Q: A lone methionine sits among the leucines and isoleucines of a site on the ImmA/IrrE family metallo-endopeptidase from Bacteroidota. What does this surface want from a 92-residue minibinder?

The target is: MKELFTSAIRKASEIRLKLGYSLYEPVNVYDICSKLEIDVQFVDINMEGLYVNNKNLNNISPKILISRLRPFPRRVFTCGHELGHHVFNHGLKLDILTEENDSSKYKSNDEILVDTFSAHLLMPITSIQSEFKKRKLGFSTATEIDYYVISSVLGVGYQTLIIHCKINRLIDDYKYCELAKHTPAKIFKKYFGSVDEKTYFKIIDFKTNNSPIDLEVSNYLVIPSDFEVDGQYLEKVKSTEIGTLYIAKKSGISSIYSNTNCCFTRIQPQNYIGFAEYRHLEN

The starting binder is: FKGLIDLIVKILRKLARIVLGVKDEAEVNRLQGLFLAKFAAKVYGEPDPDPEASEATLERLRGYPVDSQEEVERWKQIFLEATEEVMEEYAS

Co-folded model of the target and the binder:
């Protein structure tokens, strides 16, 4: 078990460094796959993901299929999971949902390895520690909103971040249970109130350079109120103490900026089917 | 659970289009028939049925009781084996 974790962590670090990323900066898993020449596509199938690389068919490039039917941050983690199968040479792998969610603990060593790989690719411990330090936050004293901001900055789900912090002993079980009482929906309602659509949201405070910021149409984005946006892409919903809440209205690439920051948003269509590389290009 | 074979067929058809580059619907249907023959043979422990009788094979598989997580995992393994065989035959 310890050897699986060590191998997964080392491979995740190797991939980042090979592609010119640091162990501190946020990464985009779809951009990583593109640099590795792995074909990632979103499909309309009720499964988690599928990795395909048949060694007997050397003229077929590696492929990752991700269900568009899953929540935005779950697709990200799943893509990292399937990339894990690629980097460990696991061959063809199918990850489907079982309808017995309550009872199954059916995980092989390969599945544990690639889950660990995906987690450390997206959330290196050094990167998490750096984001807390930048904000003068302690792991035991930081609040649910602080953790949500950091999950947004890293491009992962809130639940994924707090579980990862527990597994890696950045927080104890008591702190984990405290944070887990707050779902993303409850956090949104507490800090931003009721809105017409319940959807994924990001809070970006620009204490880290987050260009580009990935979104899907109907997602919310909270950014500092001194930013200028293109209203065709990001429609203002309300101002809050944390920042201004926007909803993504149109797919495409849009600039946002303040006096001190410039960033691109990349907004994919809702329910997108096709190549992940082109997900935010016109229709 | 019910509908598992229909999900598996959807996945196989998508693999034909995306991985093998098959665009002709008739050829996708042919590959589905080949897959169902190999899949059913492994499920029942029988010789491959006629790939051209794919509707009958599919209906038989819909009637198979997948009632446990163990059987779901068995079907996943069979899917992987049958898919690799189809892809190798297509490439040859």

A: All structures and binding effects here are computed, not measured. The binder meets the site with helices 1 and 4. Each design is built on the best one so far, called the reference, and compared with it.

Q: How does Ile8→Leu alter the way the binder recognises the target?

A: Predicted recognition improves. On helix 1, Ile8 has no steady contact with the target, whereas leucine just reaches the target's Leu94. Moving the branch point away from the backbone may improve the fit, and leucine also tends to suit a helix better. This design becomes the reference.

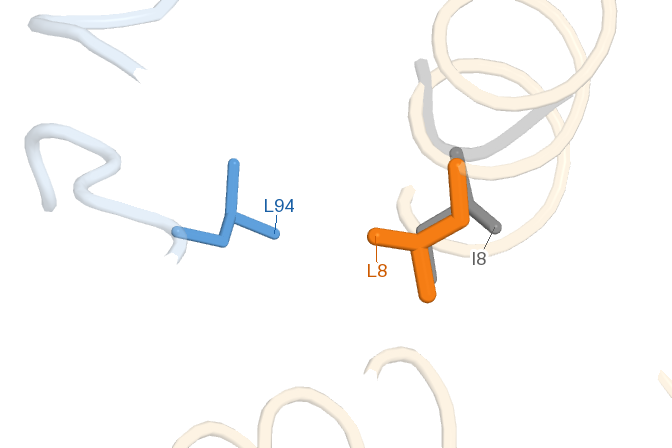
Ile8→Leu is shown with target Leu94, with the old side chain gray, the new one orange and the target's residues blue. Here and below, any dashes link polar atoms that lie close in one sampled model; the text follows the consensus of the predictions, so the two can differ.

Q: Is Phe1→Thr neutral as far as binding goes?

A: Yes, it is predicted to be about neutral. Neither side chain makes a lasting target contact from this loop at the start of the binder. The reference keeps Phe1.

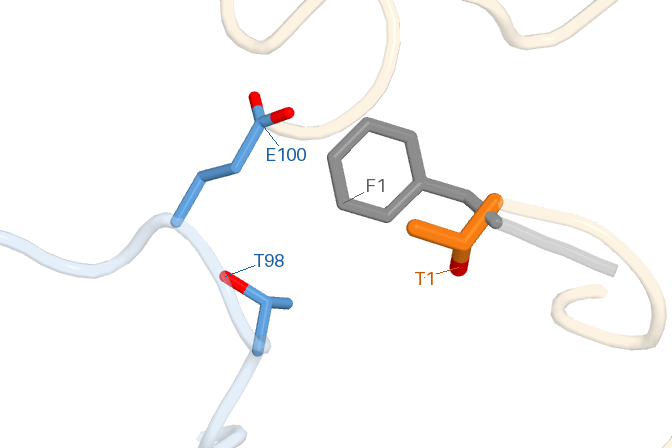
Phe1→Thr is shown with target Thr98 and Glu100.

Q: Suppose Leu80→Glu were present. Would this be a poorer binder?

A: No, a better one in the prediction. Like leucine, glutamate on helix 4 lies against target Leu92 and Lys93, but it adds a hydrogen bond to the backbone of target Leu94. The binder's Lys76 also trades its contact with target Ile96 for a hydrogen bond to that backbone and a salt bridge with target Asp95. These polar links plausibly explain the gain, and Glu80 is kept.

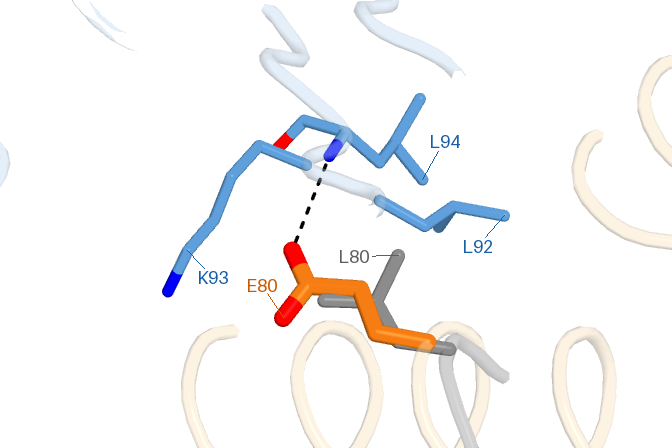
Leu80→Glu is shown with target Leu92, Lys93 and Leu94.

Q: What do Glu80→Tyr and Thr83→Gln together do to recognition?

A: Computed recognition worsens greatly. In the reference, both helix 4 residues rest against target Leu92, and Glu80 supplies its hydrogen bond. With the larger pair, the binder cannot be placed reliably, so there are no new contacts to interpret. Neither replacement can be blamed alone, and both are dropped.

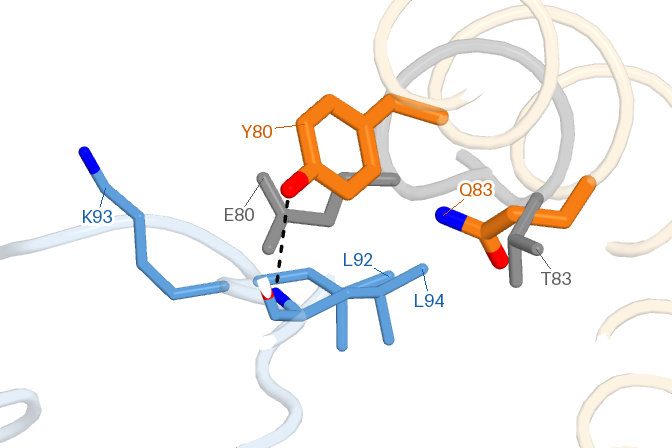
Glu80→Tyr and Thr83→Gln are shown with target Leu92, Lys93 and Leu94.

Q: Is Glu80→Asp a neutral change?

A: No, it is predicted to be highly detrimental, leaving no trustworthy bound arrangement. Aspartate keeps the charge but is one methylene shorter. It may be unable to reach the backbone of target Leu94, or to cover target Leu92 and Lys93 as both glutamate and leucine do. Glu80 stays.

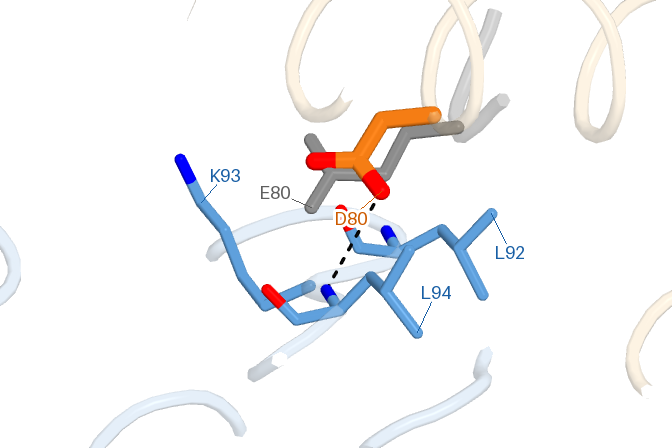
Glu80→Asp is shown with target Leu92, Lys93 and Leu94.

Q: With Leu7→Ala, would the design bind more poorly?

A: Yes, it is expected to. Leu7 on helix 1 grazes target Ile45, Asn46 and Ile96, while alanine only brushes target Met47. Among other shifts, the binder's Ile18 loses target Leu65, and its Lys76 loses the salt bridge. Leucine's bulk may help seat the helix despite its light contacts, and it is retained.

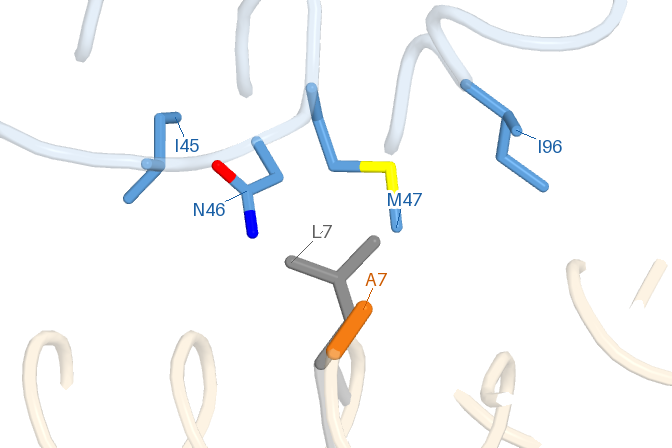
Leu7→Ala is shown with target Ile45, Asn46, Met47 and Ile96.

Q: How does recognition respond to Leu8→Val with Ile11→Met?

A: It is predicted to worsen sharply. In the reference, Ile11 on helix 1 nestles among target Ile45, Met47 and Leu94, with the binder's Leu8 at the edge of that patch. The new design has no dependable placement, and by itself cannot tell us which replacement matters. Neither is kept.

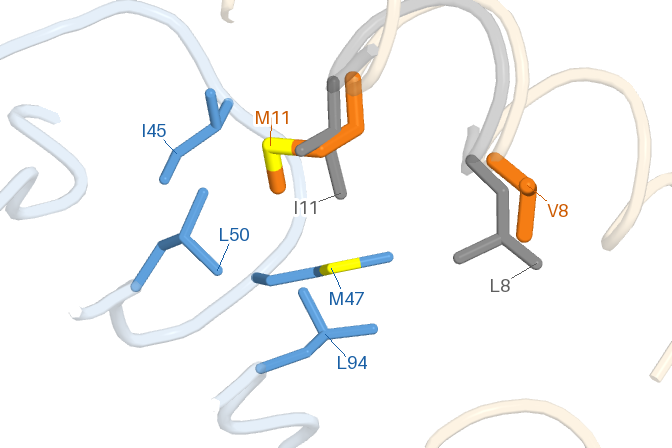
Leu8→Val and Ile11→Met are shown with target Ile45, Met47, Leu50 and Leu94.

Q: Is Ile11→Met neutral on its own?

A: No, it is strongly detrimental to modelled binding. Methionine keeps isoleucine's partners and even adds target Leu50, though the binder's Lys14 loses target Val43. The contacts do not readily explain so large a drop. Perhaps compact, branched isoleucine fits this patch better than a long, flexible chain. Ile11 stays.

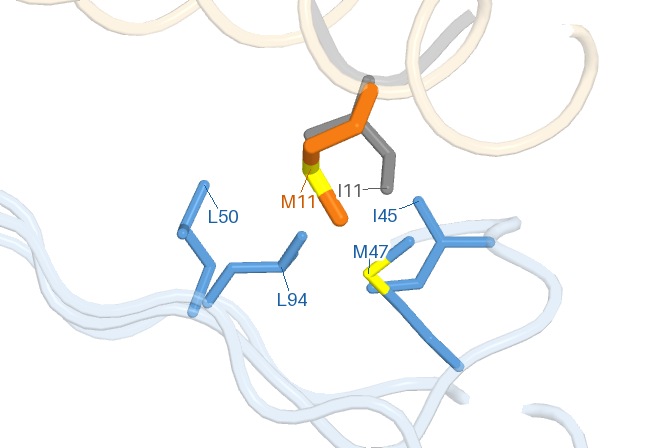
Ile11→Met is shown with target Ile45, Met47, Leu50 and Leu94.

Q: Suppose the binder carried Glu84→Asn. Would binding suffer?

A: No, predicted binding improves. Glu84 on helix 4 leans on target Leu92, and asparagine preserves that contact while hydrogen bonding to target Asn54. A short amide, able both to donate and to accept hydrogen bonds, seems well matched to this polar loop. Asn84 joins the reference.

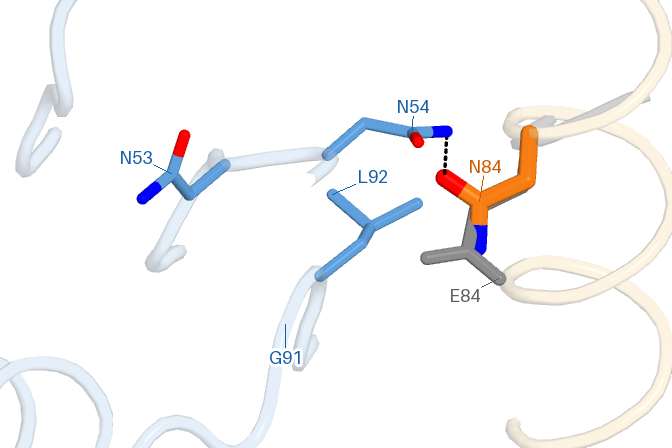
Glu84→Asn is shown with target Asn53, Asn54, Gly91 and Leu92.

Q: How does Lys14→Ile affect recognition?

A: Computed recognition is essentially unchanged. Lys14 on helix 1 lies across target Val43 and Ile45, and isoleucine keeps only the latter. Elsewhere, the binder's Val72 gains target Ile96 while its Lys10 loses target Ile45, so gains and losses may cancel. The replacement is not carried forward.

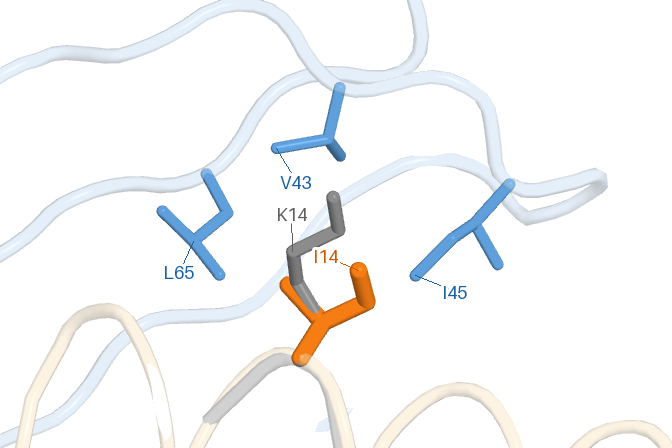
Lys14→Ile is shown with target Val43, Ile45 and Leu65.

Q: Does Phe79→Val count as neutral for binding?

A: No, the predicted loss is large. Valine on helix 4 still meets target Leu94, as phenylalanine does. On helix 1, however, Ile11 loses target Ile45 and Leu94, and the binder's Lys10 also parts from target Ile45. This suggests that the aromatic ring helps hold both helices in position against the site. Phe79 remains.

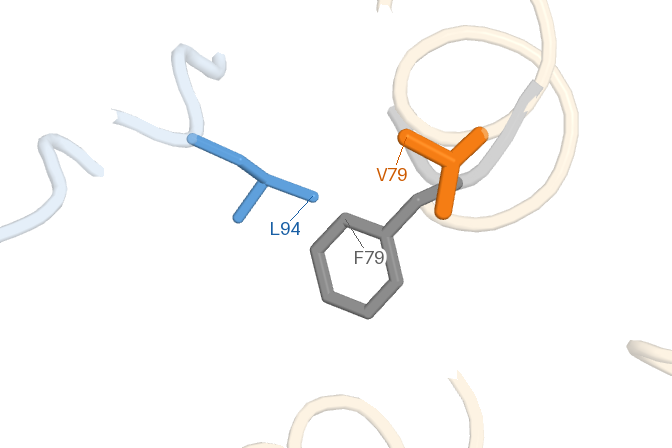
Phe79→Val is shown with target Leu94.

Q: If Lys14→Ala were present, would the binder be poorer?

A: No, it is predicted to be better. Alanine only skims target Ile45, giving up lysine's fuller contact with target Val43 and Ile45, so contacts do not explain the gain. Since isoleucine also removes the charge without helping, small size or alanine's preference for helices is a likelier reason. Ala14 is adopted.

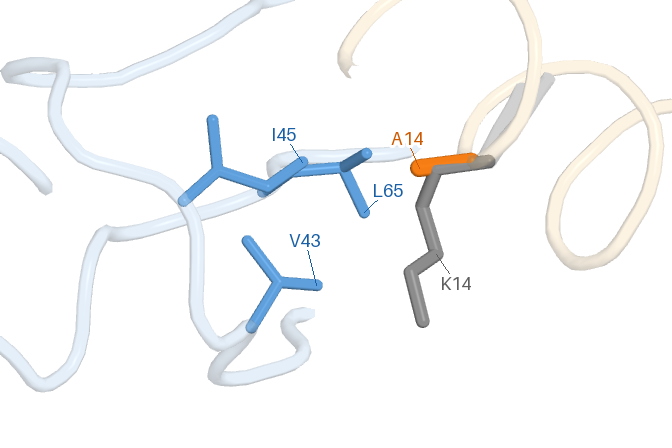
Lys14→Ala is shown with target Val43, Ile45 and Leu65.

Q: How do Leu15→Val and Asp48→Glu together alter recognition?

A: Modelled recognition improves. On helix 1, Leu15 presses against target Val52, whereas valine lightly touches target Leu50 and Val52. The binder's Phe79 gains target Leu92, and its Ala91 loses target Leu57. Position 48, in a binder loop, has no steady target contact either way. Valine may let the helices settle differently, but neither replacement is isolated, so the credit belongs to the pair. Both enter the reference.

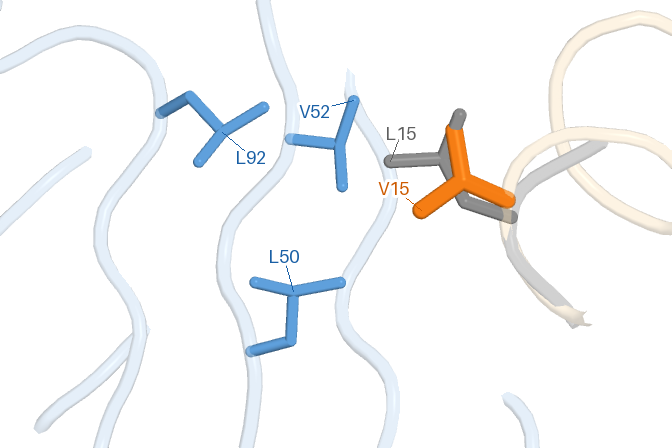
Leu15→Val is shown with target Leu50, Val52 and Leu92.

Q: Is Gln69→Pro a neutral replacement?

A: Yes, expected binding is about the same. Gln69 on helix 4 rests on target Thr98, while proline makes only glancing contact with target Asp102. Proline often disrupts helices but may be tolerated this early in one. The reference keeps Gln69.

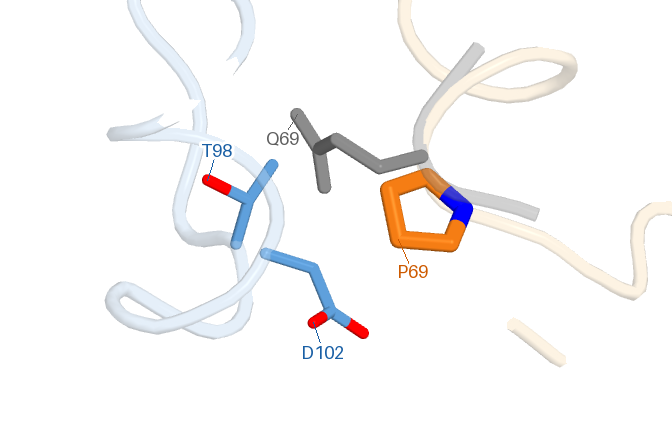
Gln69→Pro is shown with target Thr98 and Asp102.

Q: Suppose Leu4→Ile and Ile11→Asn were both present. Would that make a poorer binder?

A: Yes, a far poorer one by prediction. On helix 1, position 4 loses its faint touch on target Ile96, and Asn11 retains target Met47 but loses Ile45 and Leu94. The binder's Lys10 also loses its hydrogen bond to the backbone of target Asp44. A polar amide in a hydrophobic patch is a plausible cause, though the two effects cannot be separated. Neither replacement is kept.

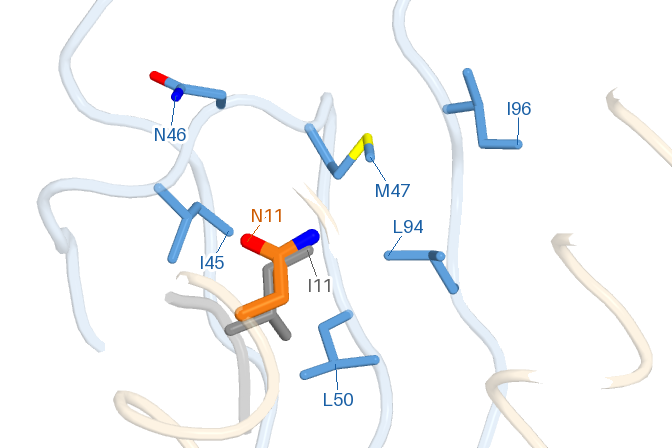
Ile11→Asn is shown with target Ile45, Asn46, Met47, Leu50, Leu94 and Ile96.

Q: Which design is best overall?

A: The one combining Ile8→Leu, Lys14→Ala, Leu15→Val, Asp48→Glu, Leu80→Glu and Glu84→Asn. It is predicted to bind far better than the start, with a confidently modelled interface.

Its sequence is: FKGLIDLLVKILRAVARIVLGVKDEAEVNRLQGLFLAKFAAKVYGEPEPDPEASEATLERLRGYPVDSQEEVERWKQIFEEATNEVMEEYAS

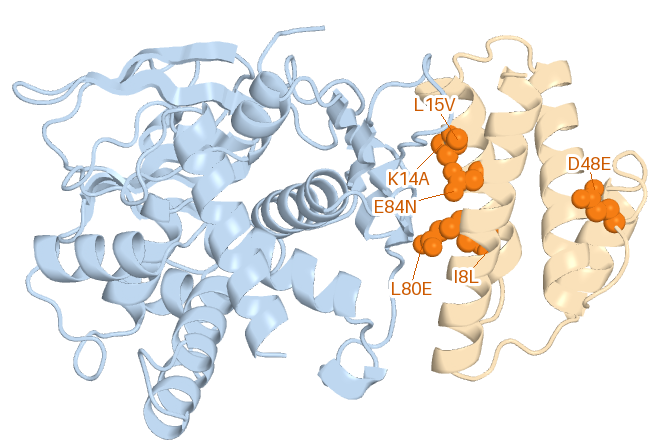
The final complex is shown with the target pale blue, the binder pale orange and the side chains that differ from the start as orange spheres.

Q: So what does this target want from a binder?

A: The predictions favor a closely fitted hydrophobic centre: the binder's Ile11 against target Ile45, Met47 and Leu94, and its bulky Phe79 against target Leu92 and Leu94. Binder residues Ile18, Val19 and Met87 extend that nonpolar surface. Along helix 1, the preference is for leucines at 7 and 8, a small alanine at 14, and valine at 15, at least when paired with the loop's Glu48.

On helix 4, they favor polar side chains with suitable reach: Glu80 for the backbone of target Leu94, and Asn84 for target Asn54, with the binder's Glu88 bonding to the same loop. They argue against shrinking binder positions 7 or 79, shortening Glu80 to aspartate, or putting methionine, and probably a polar residue, at position 11.